Q: The target is a bacterial thioredoxin domain-containing protein: MIPDYTESNFAGIEHGNGVAVIRFHAPWCEPCRRSEHLFDEAVTLFPAAVRAGKVNVMQAPVLAAKYAVWGLPVVLIFKDGREFARISGPQTASVFGEAVHDALL

The starting antibody Fv, with its heavy chain (HC) and light chain (LC) each numbered sequentially, is: VH: EVQLQQSGTVLARPGTSVKMSCKASGYTFTLAVMHWVKQRPGQGLEWIGSIFPKEGFTNYKQKFKGKAKLTAVTSASTAYMEVNSLTNEDSAVYYCTRQELFFPFDYWGQGTLVTVSA VL: DIQMTQTTSSLSASLGDRVTIGCRASQDITDDLNWYQQKPDGAVRLLIYYASKLHSGVPSRFSGSGSGTHFSLTISNLEQEDIGTYFCHQKFTGPPTFGSGTKLEIK

Predicted structure:
Amino acid sequence: MIPDYTESNFAGIEHGNGVAVIRFHAPWCEPCRRSEHLFDEAVTLFPAAVRAGKVNVMQAPVLAAKYAVWGLPVVLIFKDGREFARISGPQTASVFGEAVHDALL
Amino acid sequence: EVQLQQSGTVLARPGTSVKMSCKASGYTFTLAVMHWVKQRPGQGLEWIGSIFPKEGFTNYKQKFKGKAKLTAVTSASTAYMEVNSLTNEDSAVYYCTRQELFFPFDYWGQGTLVTVSA
Amino acid sequence: DIQMTQTTSSLSASLGDRVTIGCRASQDITDDLNWYQQKPDGAVRLLIYYASKLHSGVPSRFSGSGSGTHFSLTISNLEQEDIGTYFCHQKFTGPPTFGSGTKLEIK
């Protein structure tokens, strides 16, 4: 089960080490619903050390504003607590895999 | 009713700075993002940056980093933009516009004309 | 950055005409495409958001369509007040960007 984050529990991502892959989405976002399975599939292929998570922007509006999340879906990749990359829109598992590989280098 | 009232026309000398304002009413100022957009005479619209007044988070288009500074005074429901080191290329109308998160820029100020001349 | 292209810079039409204005994005932006009208005095208002949704207070003669990379704004039954410049806009990813605009004149 991929954990959900809000402002209340996101500090572990922002102050942690290593790679974290965080998907921003909303219930009303059709591209989000259409592409969720692609992200879930990609997460099963990440190395065990890579953390994955989801943010429902309706429950975490301050996080969305902090990271300038104006369009959905978007995946942010954090390296050592800082934004390393972002991937906008529905994407295949290979796109996420390449981005994670780059962050681990 | 949502309204964005911008400060008046500015005539400025090259090398100086200008600080313009955008006073908001009709909504909760701290819960929406304020954007700033530049339009040079006879040209299109160019995004400058944004501010989230509740936390003071700012984002800038790369070319405006260090050139524009966005601030907000939440008690006055007012956003500000300061443009420094003015040149003729800064002569433009500057708009503020509101965004509730994930929605379009739905309300626009009337614009502030800045003219830079020697 | 995503480039928004409006190949028609100006067009002229008669009262009562049906006009279509196109917009193309340099990459897939889903339906995150908005249309704005700028009146000759500089006032800007939102017309259409998420490609096809009509903003409150906008006359129903305005409509939008498209998804992905190709979008259009249609104005049916043109009226004198429709004079102005029409911009498409994306906020899907990267810095928000606007099309260069299509100026509409009534002959």

A: All structures and effects here come from computation, not from experiment.

Q: HC L101 rests against target P61 and A65, while LC D32 grazes target W70 and G71. Is this binder improved by HC L101F with LC D32M?

A: It appears not; predicted binding worsens sharply, and no reliable pose emerges. A phenylalanine may be too bulky against that helix, but the methionine could equally be responsible.

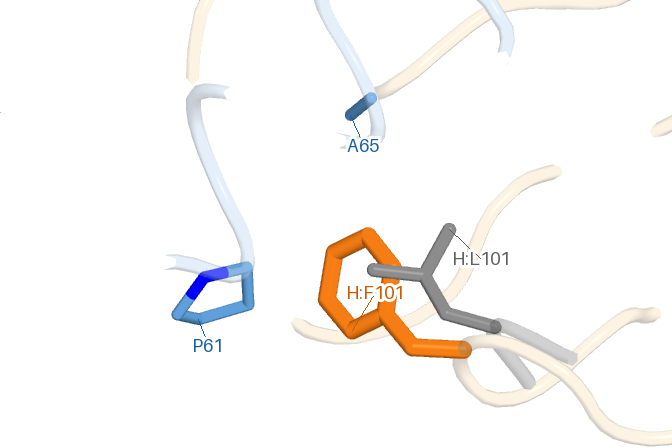
HC L101F beside target P61 and A65, with the old side chain gray, the new one orange and target residues blue. In every panel, a dashed line is a polar contact in that particular model; a bond that most other predictions lack is treated as absent in the text.

Q: HC F52 lies on target V62 and A65, HC F102 nestles among target W28, V57, A64, V69 and L72, and LC G94 skims target W70. Is a variant with HC F52I, HC F102L and LC G94N predicted to bind weaker than the reference, our best design so far, or stronger?

A: Much weaker, most likely, with no dependable placement on the target in the prediction. Two aromatic rings give way to smaller side chains, which plausibly leaves hydrophobic surface uncovered, though no single swap is isolated.

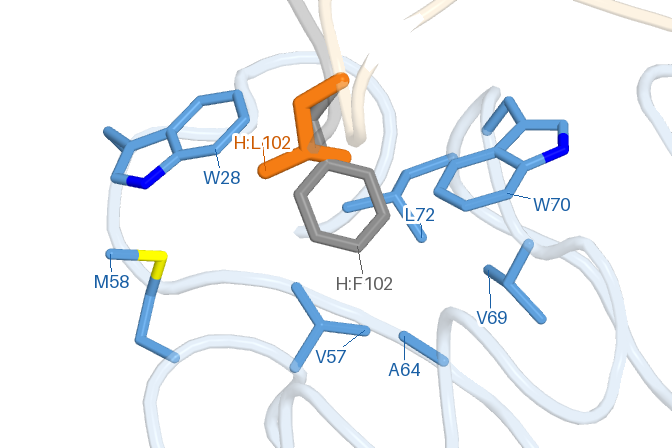
HC F102L among target W28, V57, A64, V69 and L72.

Q: HC H35 touches target W70, LC K91 hydrogen-bonds to that residue's backbone, and LC F92 covers target S88 and G89. Do HC H35W, LC K91W and LC F92Y together strengthen or weaken the modelled complex?

A: They are predicted to weaken it greatly, and the binding geometry becomes uncertain. Two added tryptophans may overcrowd the space around target W70.

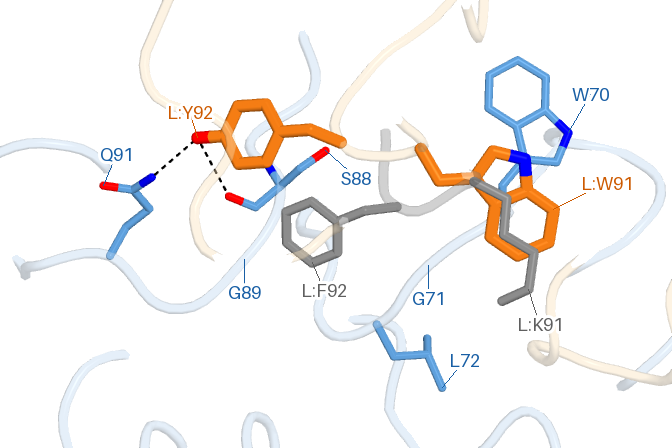
LC F92Y and LC K91W near target W70, G71, S88 and G89.

Q: Back to HC F52, over target V62 and A65. If the binder carried HC F52Y alone, would computed binding get stronger?

A: No, predicted binding stays about the same, so the reference stands. The tyrosine keeps both contacts, and HC N59 now meets target A68. The ring probably does the work, with the hydroxyl simply tolerated.

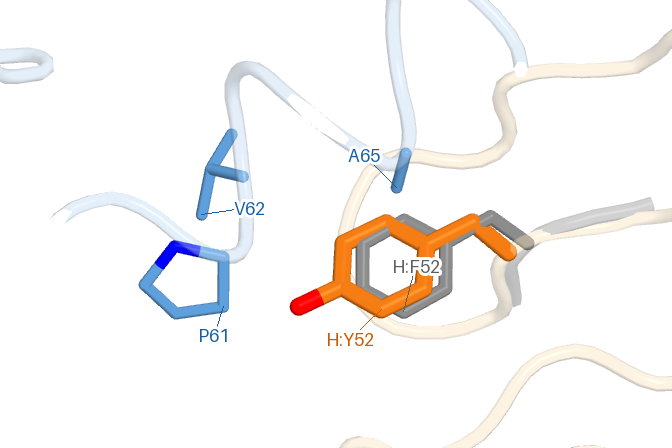
HC F52Y beside target P61, V62 and A65.

Q: HC F52 and HC F57 share target V62, and they also touch target A65 and K66 respectively. LC D32 lies at the edge of target W70 and G71. Is a variant with HC F52I, HC F57L and LC D32Y expected to bind less well than the reference?

A: Yes, far less well in the prediction, which offers no trustworthy pose. Isoleucine and leucine are hydrophobic but may not replace two flat rings on the helix. The large new tyrosine is another suspect.

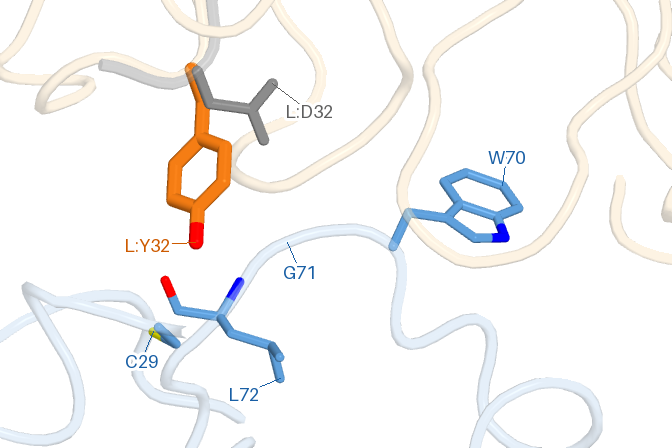
LC D32Y, laid onto the reference pose, near target W70, G71 and L72.

Q: This step changes the same two rings on the target's V62 helix, plus HC Q99, which brushes target W70. Would HC F52M, HC F57R and HC Q99A improve our hit?

A: No, they are a large predicted setback, and the complex is too uncertain to read contacts from. An arginine close to target K66 could suffer charge repulsion, and both rings are gone again.

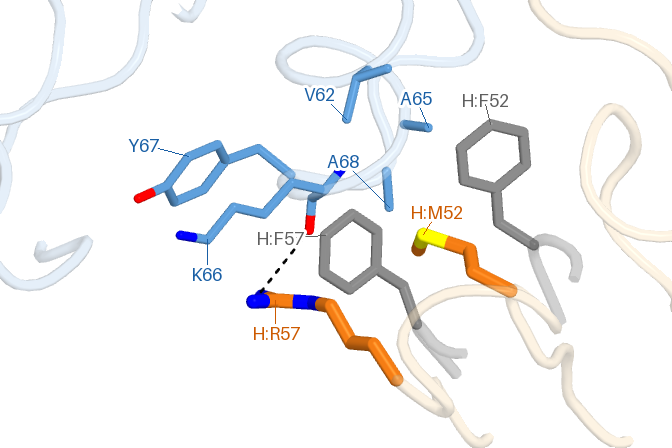
HC F52M and HC F57R near target V62, A65 and K66.

Q: HC F102 fills the hydrophobic patch around target W28, V69 and L72, and LC F92 lies across target S88 and G89. Is the binder improved by HC F102R with LC F92G?

A: It appears not; computed binding falls steeply, with no convincing pose. Burying a charge among nonpolar residues is usually costly, and glycine leaves no side chain for packing. Either could be enough.

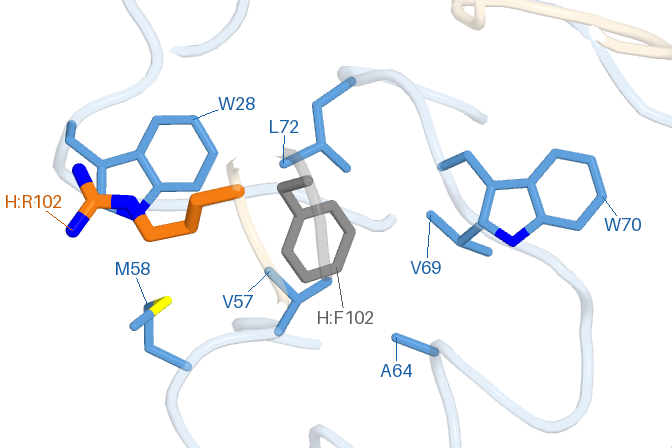
HC F102R, overlaid on the reference pose, among target W28, V57, V69 and L72.

Q: HC F57 leans on target V62 and K66, while LC T93 both touches and hydrogen-bonds to target S88. Would a variant with HC F57N and LC T93L be predicted to bind weaker or stronger?

A: Considerably weaker, most likely, and the modelled placement is unreliable. Asparagine offers little hydrophobic surface, and leucine has no hydroxyl for target S88, so both swaps may give something up.

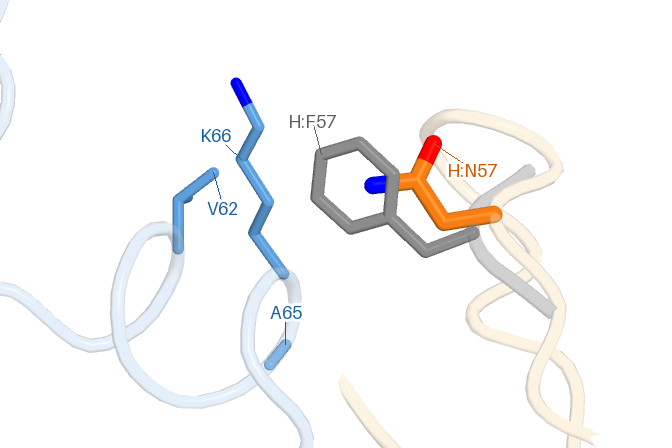
HC F57N, placed on the reference pose, beside target V62, A65 and K66.

Q: Does HC F52K by itself, replacing the ring on target V62 and A65, strengthen or weaken the modelled complex?

A: It weakens the predicted complex severely, leaving no credible pose. This time the cause is a single swap. Since tyrosine is tolerated here, the likely problem is trading an aromatic face for a flexible, charged chain on a nonpolar patch.

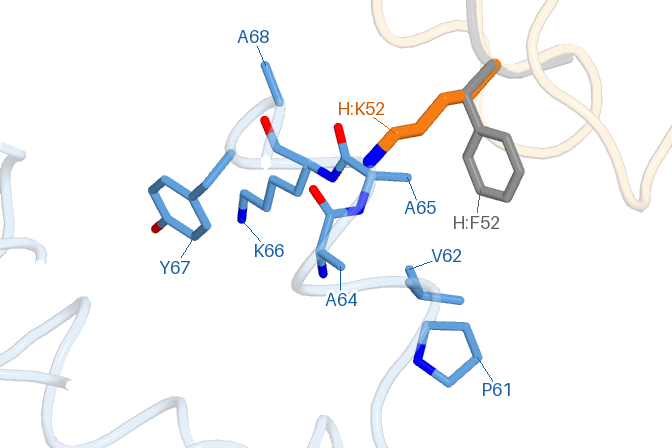
HC F52K, superimposed on the reference pose, near target V62, A65 and K66.

Q: Return to HC F57, on target V62 and K66, and LC T93, bonded to target S88. With HC F57Y and LC T93I, would predicted binding get stronger?

A: No, it is expected to weaken instead, less drastically than in the previous step but still without a secure pose. The ring survives, which makes the lost threonine hydroxyl a reasonable suspect, although the swaps are not separated.

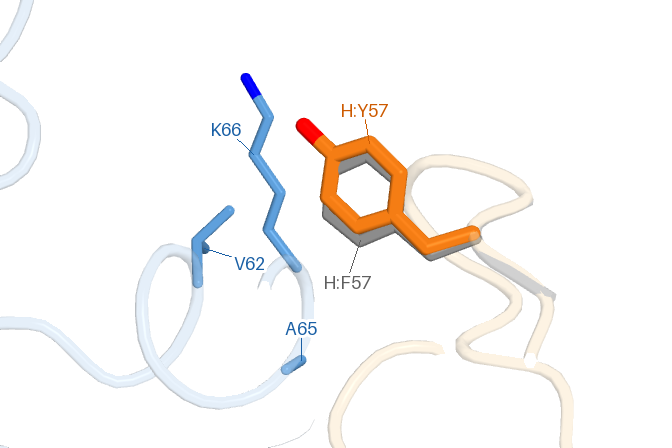
HC F57Y beside target V62, A65 and K66.

Q: HC S50 and LC G94 only just reach target W70, and HC F102 occupies the patch by target W28 and V69. Is a variant with HC S50M, HC F102L and LC G94I expected to bind less well?

A: Yes, much less well by prediction, and its position on the target is unresolved. Leucine may underfill the patch, or the larger side chains may crowd target W70.

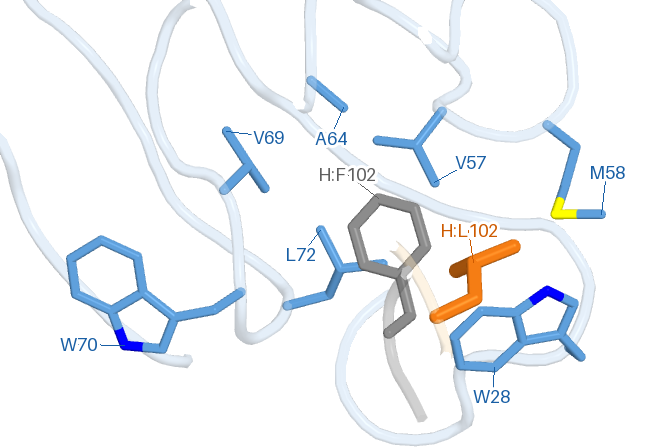
HC F102L amid target W28, V57, V69, W70 and L72.

Q: Would LC G94I alone, at that glycine on the fringe of target W70, improve our hit?

A: Yes, it is a predicted improvement and becomes the reference. The isoleucine packs against target W70 and R86, and HC S50 now sits against W70 too. LC T93 loses its packing contact with target S88. The new side chain probably fills space that glycine leaves empty. This also suggests that the previous step's loss involves its HC swaps.

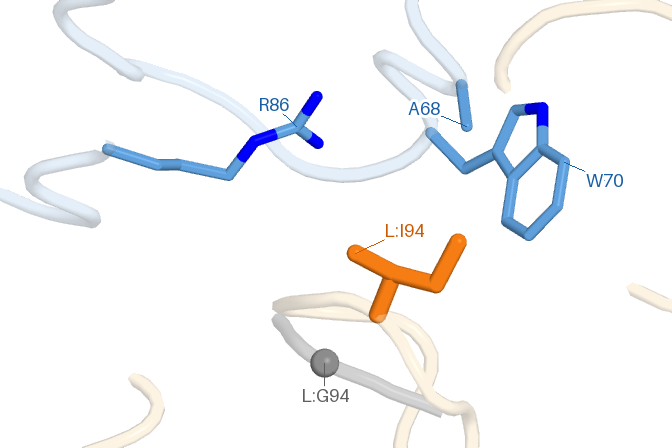
LC G94I near target A68, W70 and R86.

Q: LC D32 grazes target W70 and G71, and LC K91 hydrogen-bonds to the backbone of both, using its own backbone for G71. Is the new reference improved by LC D32N with LC K91M?

A: It appears so; predicted binding improves, and both swaps carry forward. The asparagine remains a marginal contact, while the methionine packs against target W70 and the two hydrogen bonds no longer show. Uncharged side chains may be easier to bury beside the tryptophan, but the credit belongs to the pair.

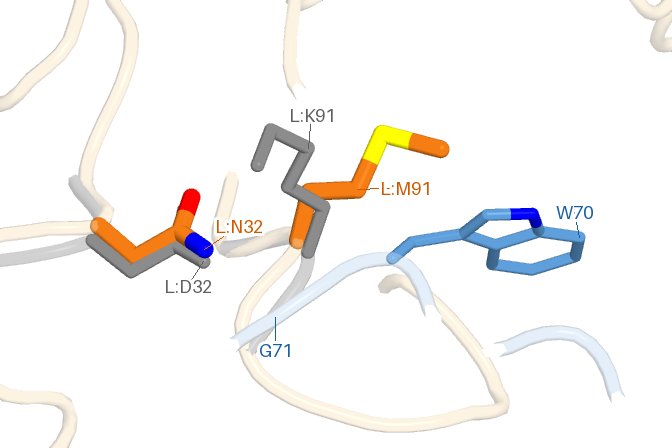
LC K91M and LC D32N beside target W70 and G71.

Q: HC S50 sits against target W70, and LC Y50 lightly touches target W28. Is a variant with HC S50N and LC Y50K predicted to bind weaker than the reference, or stronger?

A: Far weaker, most likely, with no well-defined pose in the prediction. Asparagine may fit poorly where the smaller serine sits, or lysine may be a poor neighbor for target W28. These contacts cannot settle which.

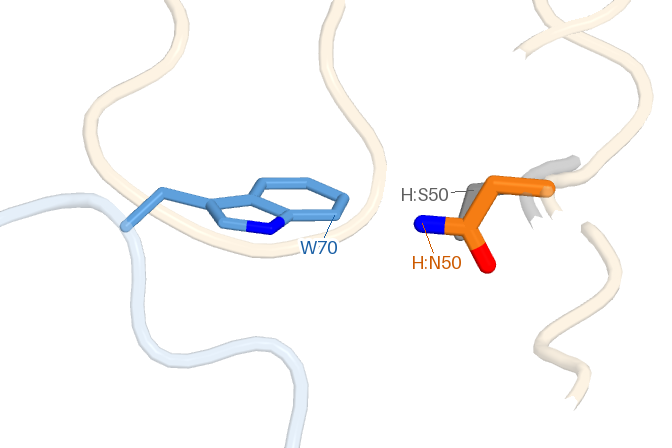
HC S50N next to target W70.

Q: HC F52 covers target V62 and A65, HC Q99 now packs against target W70, and LC N32 skirts target W70 and G71. Do HC F52Y, HC Q99M and LC N32Q strengthen or weaken the modelled complex?

A: They strengthen it in the prediction, and all three join the reference. The glutamine hydrogen-bonds to the backbone of target L72, probably thanks to its extra reach, and the methionine gives target W70 a less polar neighbor. The tyrosine keeps only target A65, a contact that HC L101 loses. HC F52Y is about neutral alone in the starting design, so the other two swaps are the likelier contributors.

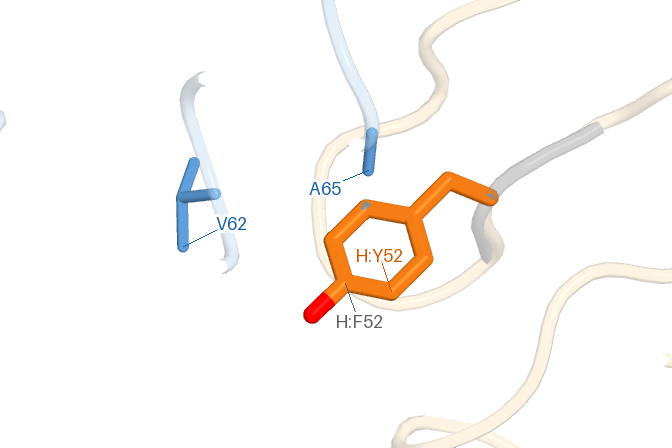
HC F52Y beside target V62 and A65.

Q: HC H35 lies against target W70. If the binder carried HC H35I, would computed binding get stronger?

A: No, it is predicted to weaken, so the histidine stays. Isoleucine still touches target W70, while HC L101 regains target A65 and LC I94 reaches target A68. The contacts therefore do not explain the loss. Histidine's flat shape or polarity may suit this site better.

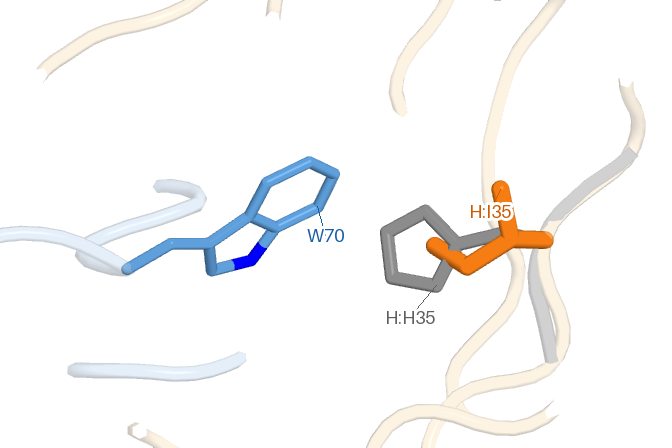
HC H35I next to target W70.

Q: Which design is best overall?

A: The one carrying HC F52Y and HC Q99M with LC D32Q, LC K91M and LC G94I. It is predicted to bind far better than the start, with a confidently modelled interface: VH: EVQLQQSGTVLARPGTSVKMSCKASGYTFTLAVMHWVKQRPGQGLEWIGSIYPKEGFTNYKQKFKGKAKLTAVTSASTAYMEVNSLTNEDSAVYYCTRMELFFPFDYWGQGTLVTVSA VL: DIQMTQTTSSLSASLGDRVTIGCRASQDITDQLNWYQQKPDGAVRLLIYYASKLHSGVPSRFSGSGSGTHFSLTISNLEQEDIGTYFCHQMFTIPPTFGSGTKLEIK

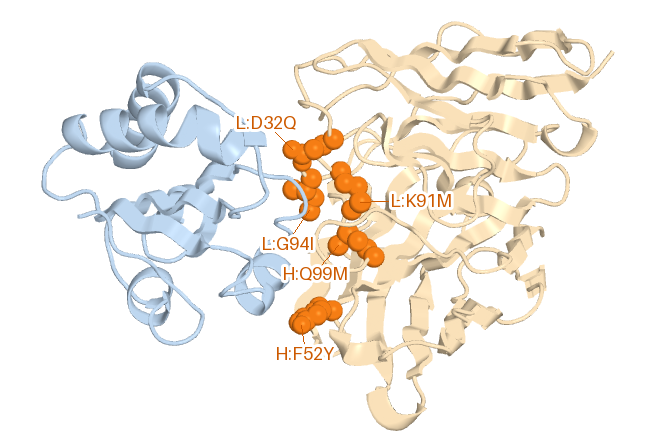
The whole final complex, with the target pale blue, the binder pale orange and side chains that differ from the start as orange spheres.

Q: What does this target want from a binder?

A: The predictions favor a close, uncharged enclosure for target W70, built from HC H35, W47, S50 and M99 and LC M91, I94 and P96. Isoleucine in place of LC G94 is the one gain traced to a single swap, yet isoleucine at HC 35 does harm, so extra hydrophobicity does not help everywhere.

They also favor aromatic rings along the target's V62 to K66 helix, with phenylalanine or tyrosine at HC 52 and phenylalanine at HC 57. HC F102 fills the patch formed by target W28, V57, A64, V69 and L72, and LC F92 covers target S88 and G89. Polar groups appear useful where they have a partner, as LC Q32 has in the target's L72 backbone and LC T93 in target S88.

The clearest swaps to avoid are HC F52K and HC H35I. Replacing HC F102, removing the ring at HC 57, losing the LC T93 hydroxyl and adding large aromatics around target W70 also look unfavorable, though that evidence comes only from combined swaps.